Interviewer: The target is a bacterial-like globin family protein from Methyloversatilis: MTSGATRPPSMFQQIGGEAPLRRLVNAFYDIVETHPDGAPVHALHQHGFGVAHLREAQFEFLCGFLGGPRYYAERMGHANLRQMHAHVAISQEEIVSWLRCMVHAIEATDIPMDVAPKLMQHLTRAAEALKNRP

The starting antibody Fv, with heavy (HC) and light (LC) chains each numbered sequentially, is: VH: QVQLVESGGGVVQPGRSLRLSCAASGFLFEWYDMHWVRQTTGKGLEWVAIIRSDGSNKYYADSVKGRLTISRDNSKNTLYLQMNSLRVEDTALYYCARASLDGYPGGPALSIWGQGTMVTVSS VL: DIQMTQSPSTLSASVGDRVTITCRASQSISSYLAWYQQKPGKAPNLLIYKASNLQSGVPSRFSGSGSGTEFTLTISSLQPDDFATYYCQQYNSGFTFGQGTRVEIK

Backbone model:
Amino acid sequence: MTSGATRPPSMFQQIGGEAPLRRLVNAFYDIVETHPDGAPVHALHQHGFGVAHLREAQFEFLCGFLGGPRYYAERMGHANLRQMHAHVAISQEEIVSWLRCMVHAIEATDIPMDVAPKLMQHLTRAAEALKNRP
Amino acid sequence: QVQLVESGGGVVQPGRSLRLSCAASGFLFEWYDMHWVRQTTGKGLEWVAIIRSDGSNKYYADSVKGRLTISRDNSKNTLYLQMNSLRVEDTALYYCARASLDGYPGGPALSIWGQGTMVTVSS
Amino acid sequence: DIQMTQSPSTLSASVGDRVTITCRASQSISSYLAWYQQKPGKAPNLLIYKASNLQSGVPSRFSGSGSGTEFTLTISSLQPDDFATYYCQQYNSGFTFGQGTRVEIK
Repeated sequence: MTSGATRPPSMFQQIGGEAPLRRLVNAFYDIVETHPDGAPVHALHQHGFGVAHLREAQFEFLCGFLGGPRYYAERMGHANLRQMHAHVAISQEEIVSWLRCMVHAIEATDIPMDVAPKLMQHLTRAAEALKNRP
Repeated sequence: QVQLVESGGGVVQPGRSLRLSCAASGFLFEWYDMHWVRQTTGKGLEWVAIIRSDGSNKYYADSVKGRLTISRDNSKNTLYLQMNSLRVEDTALYYCARASLDGYPGGPALSIWGQGTMVTVSS
Repeated sequence: DIQMTQSPSTLSASVGDRVTITCRASQSISSYLAWYQQKPGKAPNLLIYKASNLQSGVPSRFSGSGSGTEFTLTISSLQPDDFATYYCQQYNSGFTFGQGTRVEIK
């Protein structure tokens, strides 16, 4: 009776779940450290936790954000992105840097190209929500 | 695999029109500014036009203003060059090229190039 | 428009030579200059962007320097694969290529 009323696949399912997402997050942070587009974001990271710590936290958050397991929210008791970044000055420069590095990371990994534009739309909304300076 | 493939070149008489296409694959096309560049044996490389990633702004070399029009269809991952009122001086190998994401204004260097499509304008 | 003048137009060199190509802009372009290599029958390849940054995959024997109006491309020890034509391009205001420098075997 319910076979024809399935939910549309989540973005998490469309990119292939945890393993592709973990590869994406790792590629992203590698690019932040090495690519000129990453310099503003890299500067922010050097005032906080090490890169490995950031990789796991970002992976956990993105799992839930894209419709997968809510690892970050279960561990932290919330997933309020703005609250998590309240102590860090984030301007348009850092947002653009973050998004450009994510474009490079998507292109460097096995995210399907027919899914990648929609993934970028979701990630753009998340990044723009972090802006707390002009 | 990142790829740009130009098509639509050919032999035409002066005053006629031609439309070039550039099919892009293997990257997020809508994030990149795109260019047309042409090359002749006598003049080397000559920049022709740029279109911004969202199609909002277009800029042209003085030698082609009013005659050539750059456009893009991000849903088809395709760049176009509409060429009107063609002159013998427009005879060249036409490349499409992708700018990298860094650098404004005017975009950064051209990191990816197609193979080119030949346009010959002769009577 | 900004004019870009390369020198020399042709350069003869042997494998192992240090090669220097100069590009001069008619007005300041800050550091918004790229260098391209082109072999016969092929599209240009980007070597250097923003005057001195090496494109990914380009051998470290290539380097670029300069700002304002004077720029150089240097090949520290010329290899057989480096015999080609080299173009500079400004992208500070509009987009202008130099006329090219052909590097030939001596």

Designer: Every structure and outcome here comes from prediction, with no binding measured.

Interviewer: The first variant is HC F27D+L28E with LC Y49P. What do the original residues touch?

Designer: HC L28, in CDR-H1, nestles against target V103, I106, A116, P117 and M120, and makes a backbone hydrogen bond to target E107. HC F27 grazes target E107 and M113, while framework LC Y49 has no stable contact. The variant scores far below the parent and has no reliable pose. Acids probably suit neither that hydrophobic patch nor the neighbouring glutamate, though the proline may also hurt.

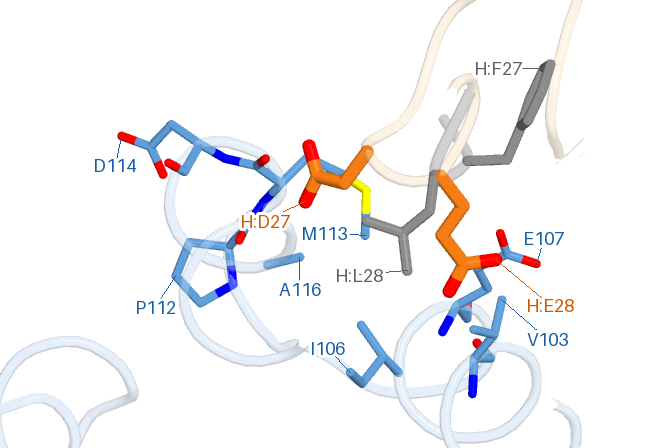
HC L28E+F27D overlaid on the parent's pose near target V103, I106 and E107, with old side chains gray, new ones orange and target residues blue. Here and below, any dashes link polar atoms that lie close in one sampled model; the text counts only contacts that most of the models share.

Interviewer: What about HC L28M+E30D+Y32D?

Designer: Besides L28, this changes E30, which makes no lasting contact, and Y32, which lies against target E107 and hydrogen-bonds to it. The modelled interface deteriorates sharply, leaving the docking uncertain. Methionine stays hydrophobic, so I suspect the aspartate facing target E107.

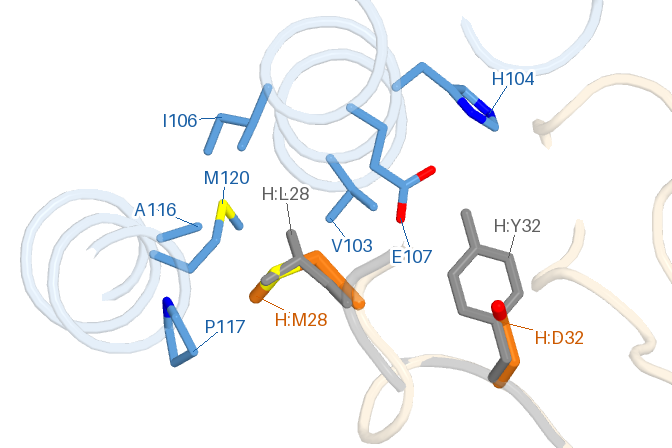
HC L28M+Y32D overlaid on the parent's pose near target V103, E107 and M120.

Interviewer: And HC W31E+Y32F+D102K?

Designer: HC W31 rests on target L99, V103 and M120, Y32 bonds to target E107, and D102, in CDR-H3, brushes target D37 and R100. This is a far poorer predicted binder, with no convincing pose. Plausibly, glutamate cannot cover tryptophan's nonpolar footprint, and phenylalanine lacks the bonding hydroxyl.

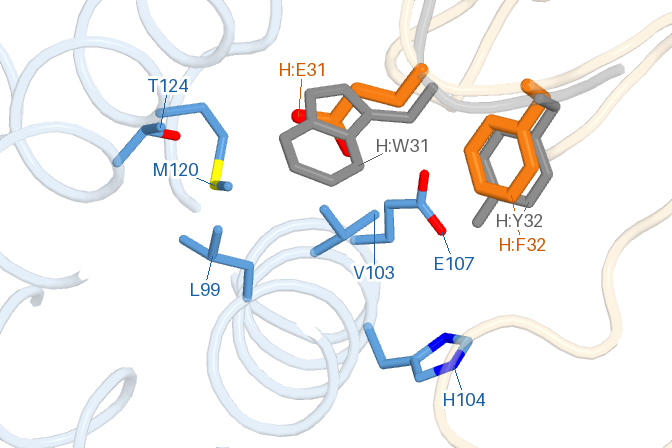
HC W31E+Y32F overlaid on the parent's pose near target L99, V103, E107 and M120.

Interviewer: How does HC Y32E+R98Y+D102Q fare?

Designer: HC Y32 and, marginally, R98 meet target E107, while D102 skims target D37 and R100. The combination is predicted to impair binding severely, and no clear pose emerges. Adding a negative charge and removing a positive one beside target E107 may create repulsion.

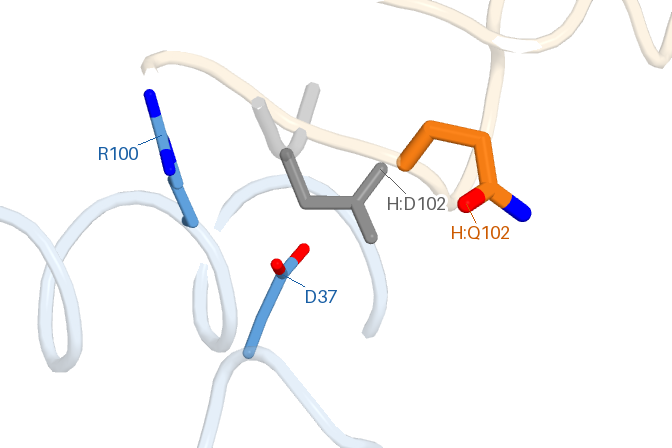
HC D102Q overlaid on the parent's pose beside target D37 and R100.

Interviewer: Next is HC Y32N+L101D+D102K.

Designer: Alongside Y32 and D102, it replaces L101, which leans on target R100, V103 and H104. It scores below the parent and cannot be placed with confidence. Aspartate likely loses leucine's nonpolar packing, and asparagine may fall short of target E107.

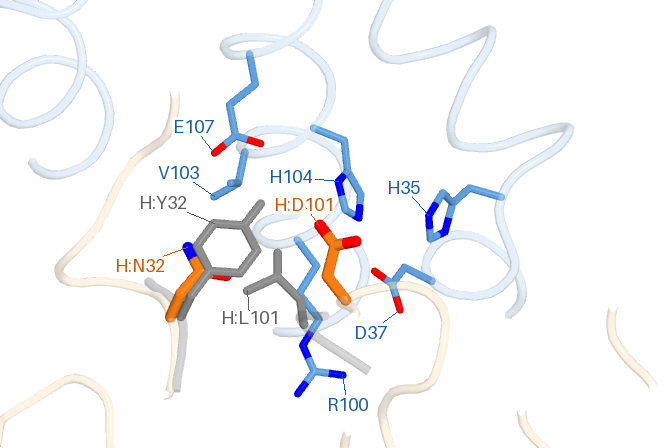
HC L101D+Y32N overlaid on the parent's pose near target R100, V103, H104 and E107.

Interviewer: What happens with HC L101W+D102Y+G103W?

Designer: All three border target R100, L101 closely, D102 and G103 only lightly. The change is predicted to be very damaging, with no dependable pose. Such bulky rings may crowd the surface, and losing glycine could restrict the loop's shape.

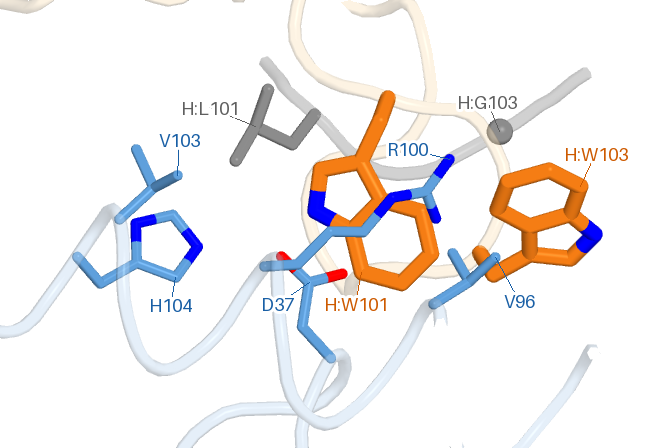
HC G103W+L101W overlaid on the parent's pose near target R100, V103 and H104.

Interviewer: And HC E30D+Y32R+A99G?

Designer: Of these, only Y32 holds a steady contact, with target E107. The modelled interface improves greatly, and this becomes the parent. HC R32 forms a salt bridge with target E107, D30 grazes target P117, and G99 stays out of contact. The unchanged HC Y104 now settles against target R100. Charge pairing is the likeliest explanation, though no variant isolates it.

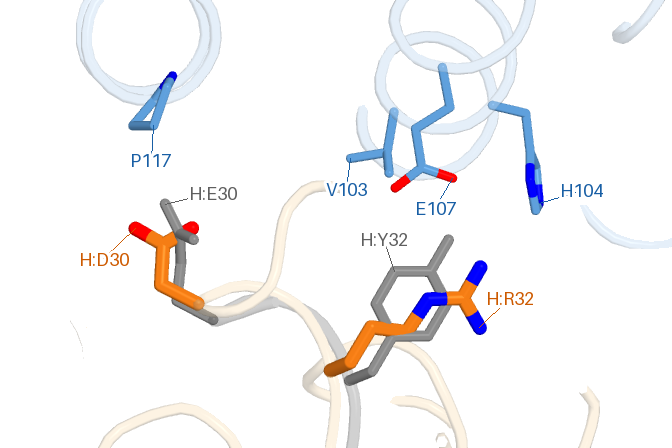
HC Y32R+E30D with target V103, H104, E107 and P117.

Interviewer: Then comes HC D102N+Y104P with LC N53I.

Designer: HC D102 brushes target R100, HC Y104 lies against it, and LC N53, in CDR-L2, just reaches target P36. The result is a better predicted binder, so all three mutations carry forward. HC N102 gains a backbone hydrogen bond to target R100, while HC P104 and LC I53 touch their partners only lightly. Proline might steady the loop in a shape that allows that bond.

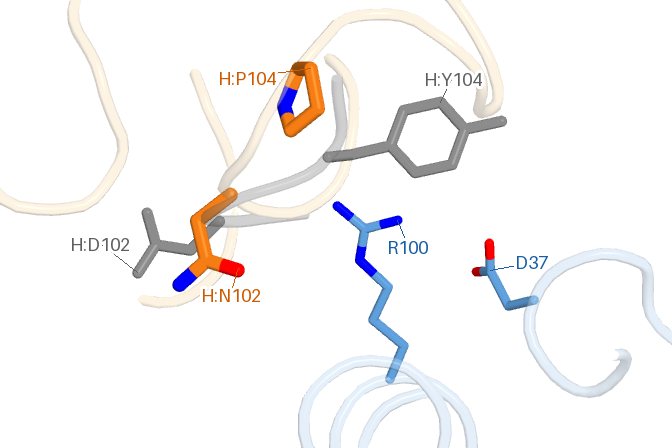
HC Y104P+D102N beside target D37 and R100.

Interviewer: What of HC L28N+W31F with LC Y49G?

Designer: HC L28 and W31 still cover the patch around target V103 and M120, and LC Y49 now skims target H35 and P36. Predicted binding suffers badly, and the pose becomes uncertain. A polar residue and a smaller ring probably leave the patch poorly covered.

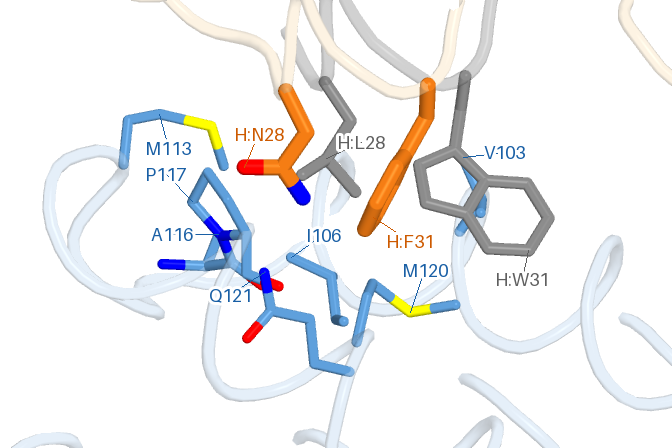
HC L28N+W31F overlaid on the parent's pose near target V103, I106 and M120.

Interviewer: And HC L28A+W31L+P104Q?

Designer: That changes the same pair, plus P104 at the edge of target R100. It scores far below the parent, without a trustworthy pose. Positions 28 and 31 stay nonpolar but shrink, suggesting that size matters too.

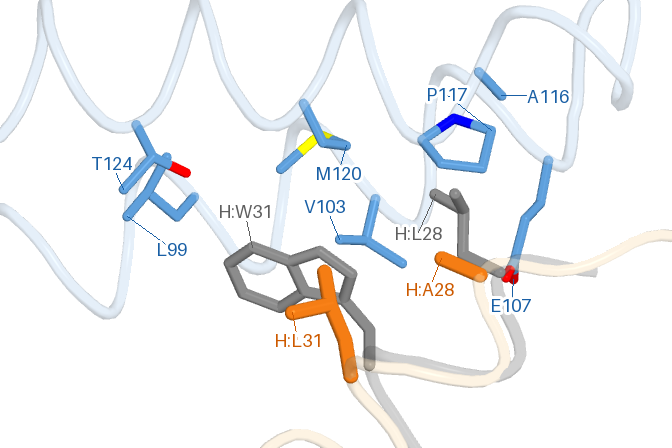
HC L28A+W31L overlaid on the parent's pose near target L99, V103 and M120.

Interviewer: How about HC N102D+P104E with LC I53T?

Designer: HC N102 has its backbone bond to target R100, which HC P104 grazes, and LC I53 grazes target P36. The modelled interface deteriorates. HC D102 loses the bond, and HC E104 presses against target R100 and D37, close to the latter's like charge. That repulsion may outweigh the closer packing of LC T53 on target P36.

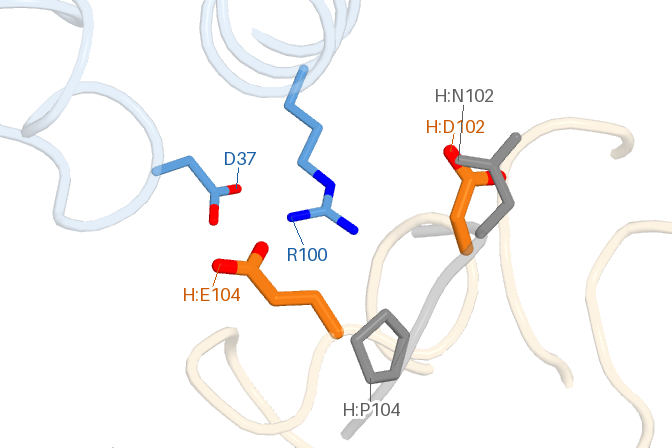
HC P104E+N102D beside target D37 and R100.

Interviewer: What does HC N102D+L110A+S111D do?

Designer: N102 bonds to target R100, while L110 and S111, further along CDR-H3, have no stable contact. This set is predicted to be advantageous and becomes the parent. HC D102 now packs and forms a salt bridge with target R100, despite nearby target D37, and HC L101 gains a backbone hydrogen bond to that arginine. Positions 110 and 111 still make no steady contact but may reshape the loop. Since N102D also appears in the previous variant, its value seems to depend on context.

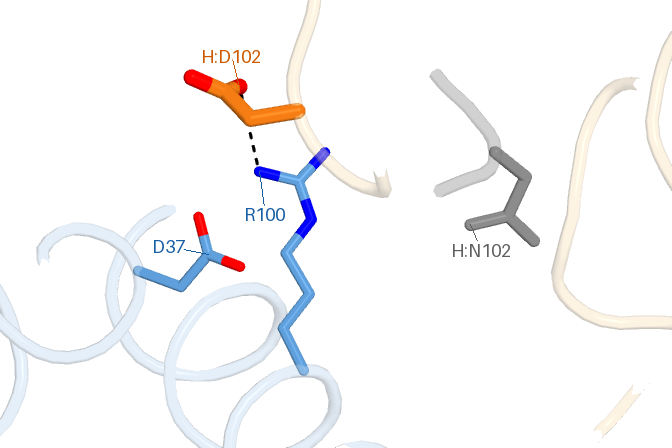
HC N102D beside target D37 and R100, with the old binder overlaid on the new pose.

Interviewer: And HC W31Y+R98L+D102G?

Designer: HC W31 covers target L99, V103 and M120, R98 brushes target E107, and D102 pairs with target R100. The variant is a much poorer predicted binder, with no secure pose. Glycine cannot form the salt bridge, and tyrosine may fit the patch less well.

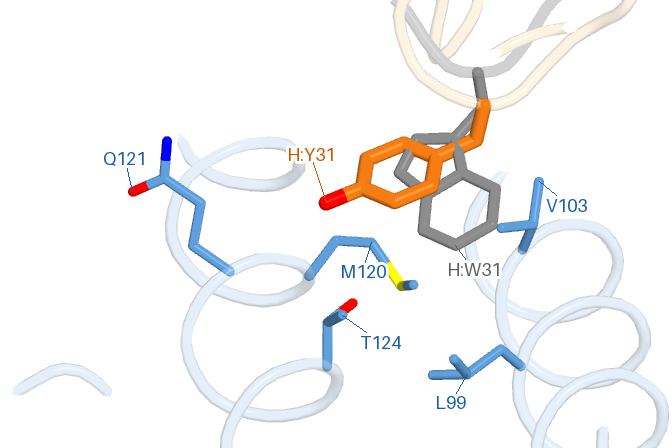
HC W31Y with target L99, V103, M120, Q121 and T124.

Interviewer: Next, HC L28I+D30N+R32N?

Designer: HC L28 sits in the hydrophobic patch, D30 grazes target P117, and R32 pairs with target E107. These mutations are predicted to impair binding greatly, and the docking is unresolved. Asparagine gives up the charge pair, and isoleucine's different branching may fit poorly.

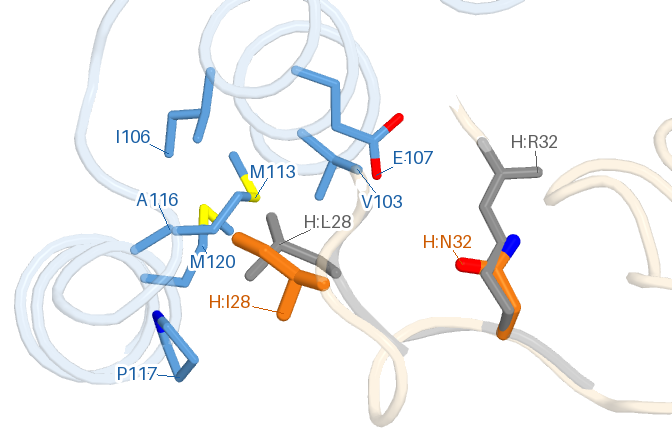
HC L28I+R32N overlaid on the parent's pose near target V103, I106 and E107.

Interviewer: What about HC L28I+R32V with LC S56N?

Designer: The same HC packing and salt bridge are involved, while LC S56 has no lasting contact. Again the variant scores far below the parent and lacks a reliable pose. Valine cannot pair with target E107, but L28I accompanies both losses of R32, so their effects cannot be separated.

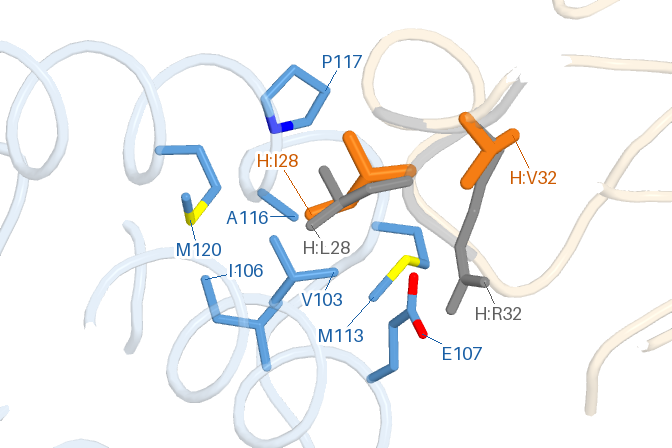
HC L28I+R32V overlaid on the parent's pose near target V103, I106 and E107.

Interviewer: Which design is best overall?

Designer: The one carrying HC E30D+Y32R+A99G+Y104P+L110A+S111D and LC N53I, with HC D102 restored. It is a far better predicted binder than the start, with a confidently modelled interface: VH: QVQLVESGGGVVQPGRSLRLSCAASGFLFDWRDMHWVRQTTGKGLEWVAIIRSDGSNKYYADSVKGRLTISRDNSKNTLYLQMNSLRVEDTALYYCARGSLDGPPGGPAADIWGQGTMVTVSS VL: DIQMTQSPSTLSASVGDRVTITCRASQSISSYLAWYQQKPGKAPNLLIYKASILQSGVPSRFSGSGSGTEFTLTISSLQPDDFATYYCQQYNSGFTFGQGTRVEIK

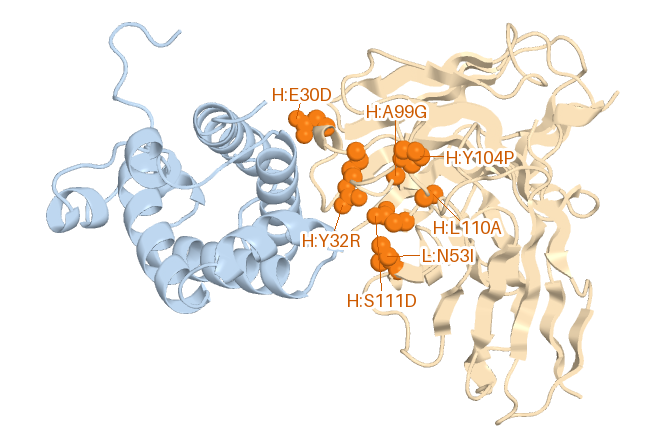
The final complex, with the target pale blue, the binder pale orange and side chains that differ from the start as orange spheres.

Interviewer: What does this target want from a binder?

Designer: The predictions favor leucine at HC 28 and tryptophan at HC 31, covering the helical hydrophobic patch around target V103 and M120. They favor arginine at HC 32 to pair with target E107, with HC F27 packing alongside. In CDR-H3, they favor leucine at HC 101 against target R100, V103 and H104, and, given a suitable loop, aspartate at HC 102 to pair with target R100. LC I53 adds packing on target P36.

They disfavor smaller or polar replacements on the hydrophobic patch, acids facing target E107, an extra acid at HC 104 near target D37, and bulky rings across HC 101 to 103. Because mutations always come in groups, each preference remains an inference.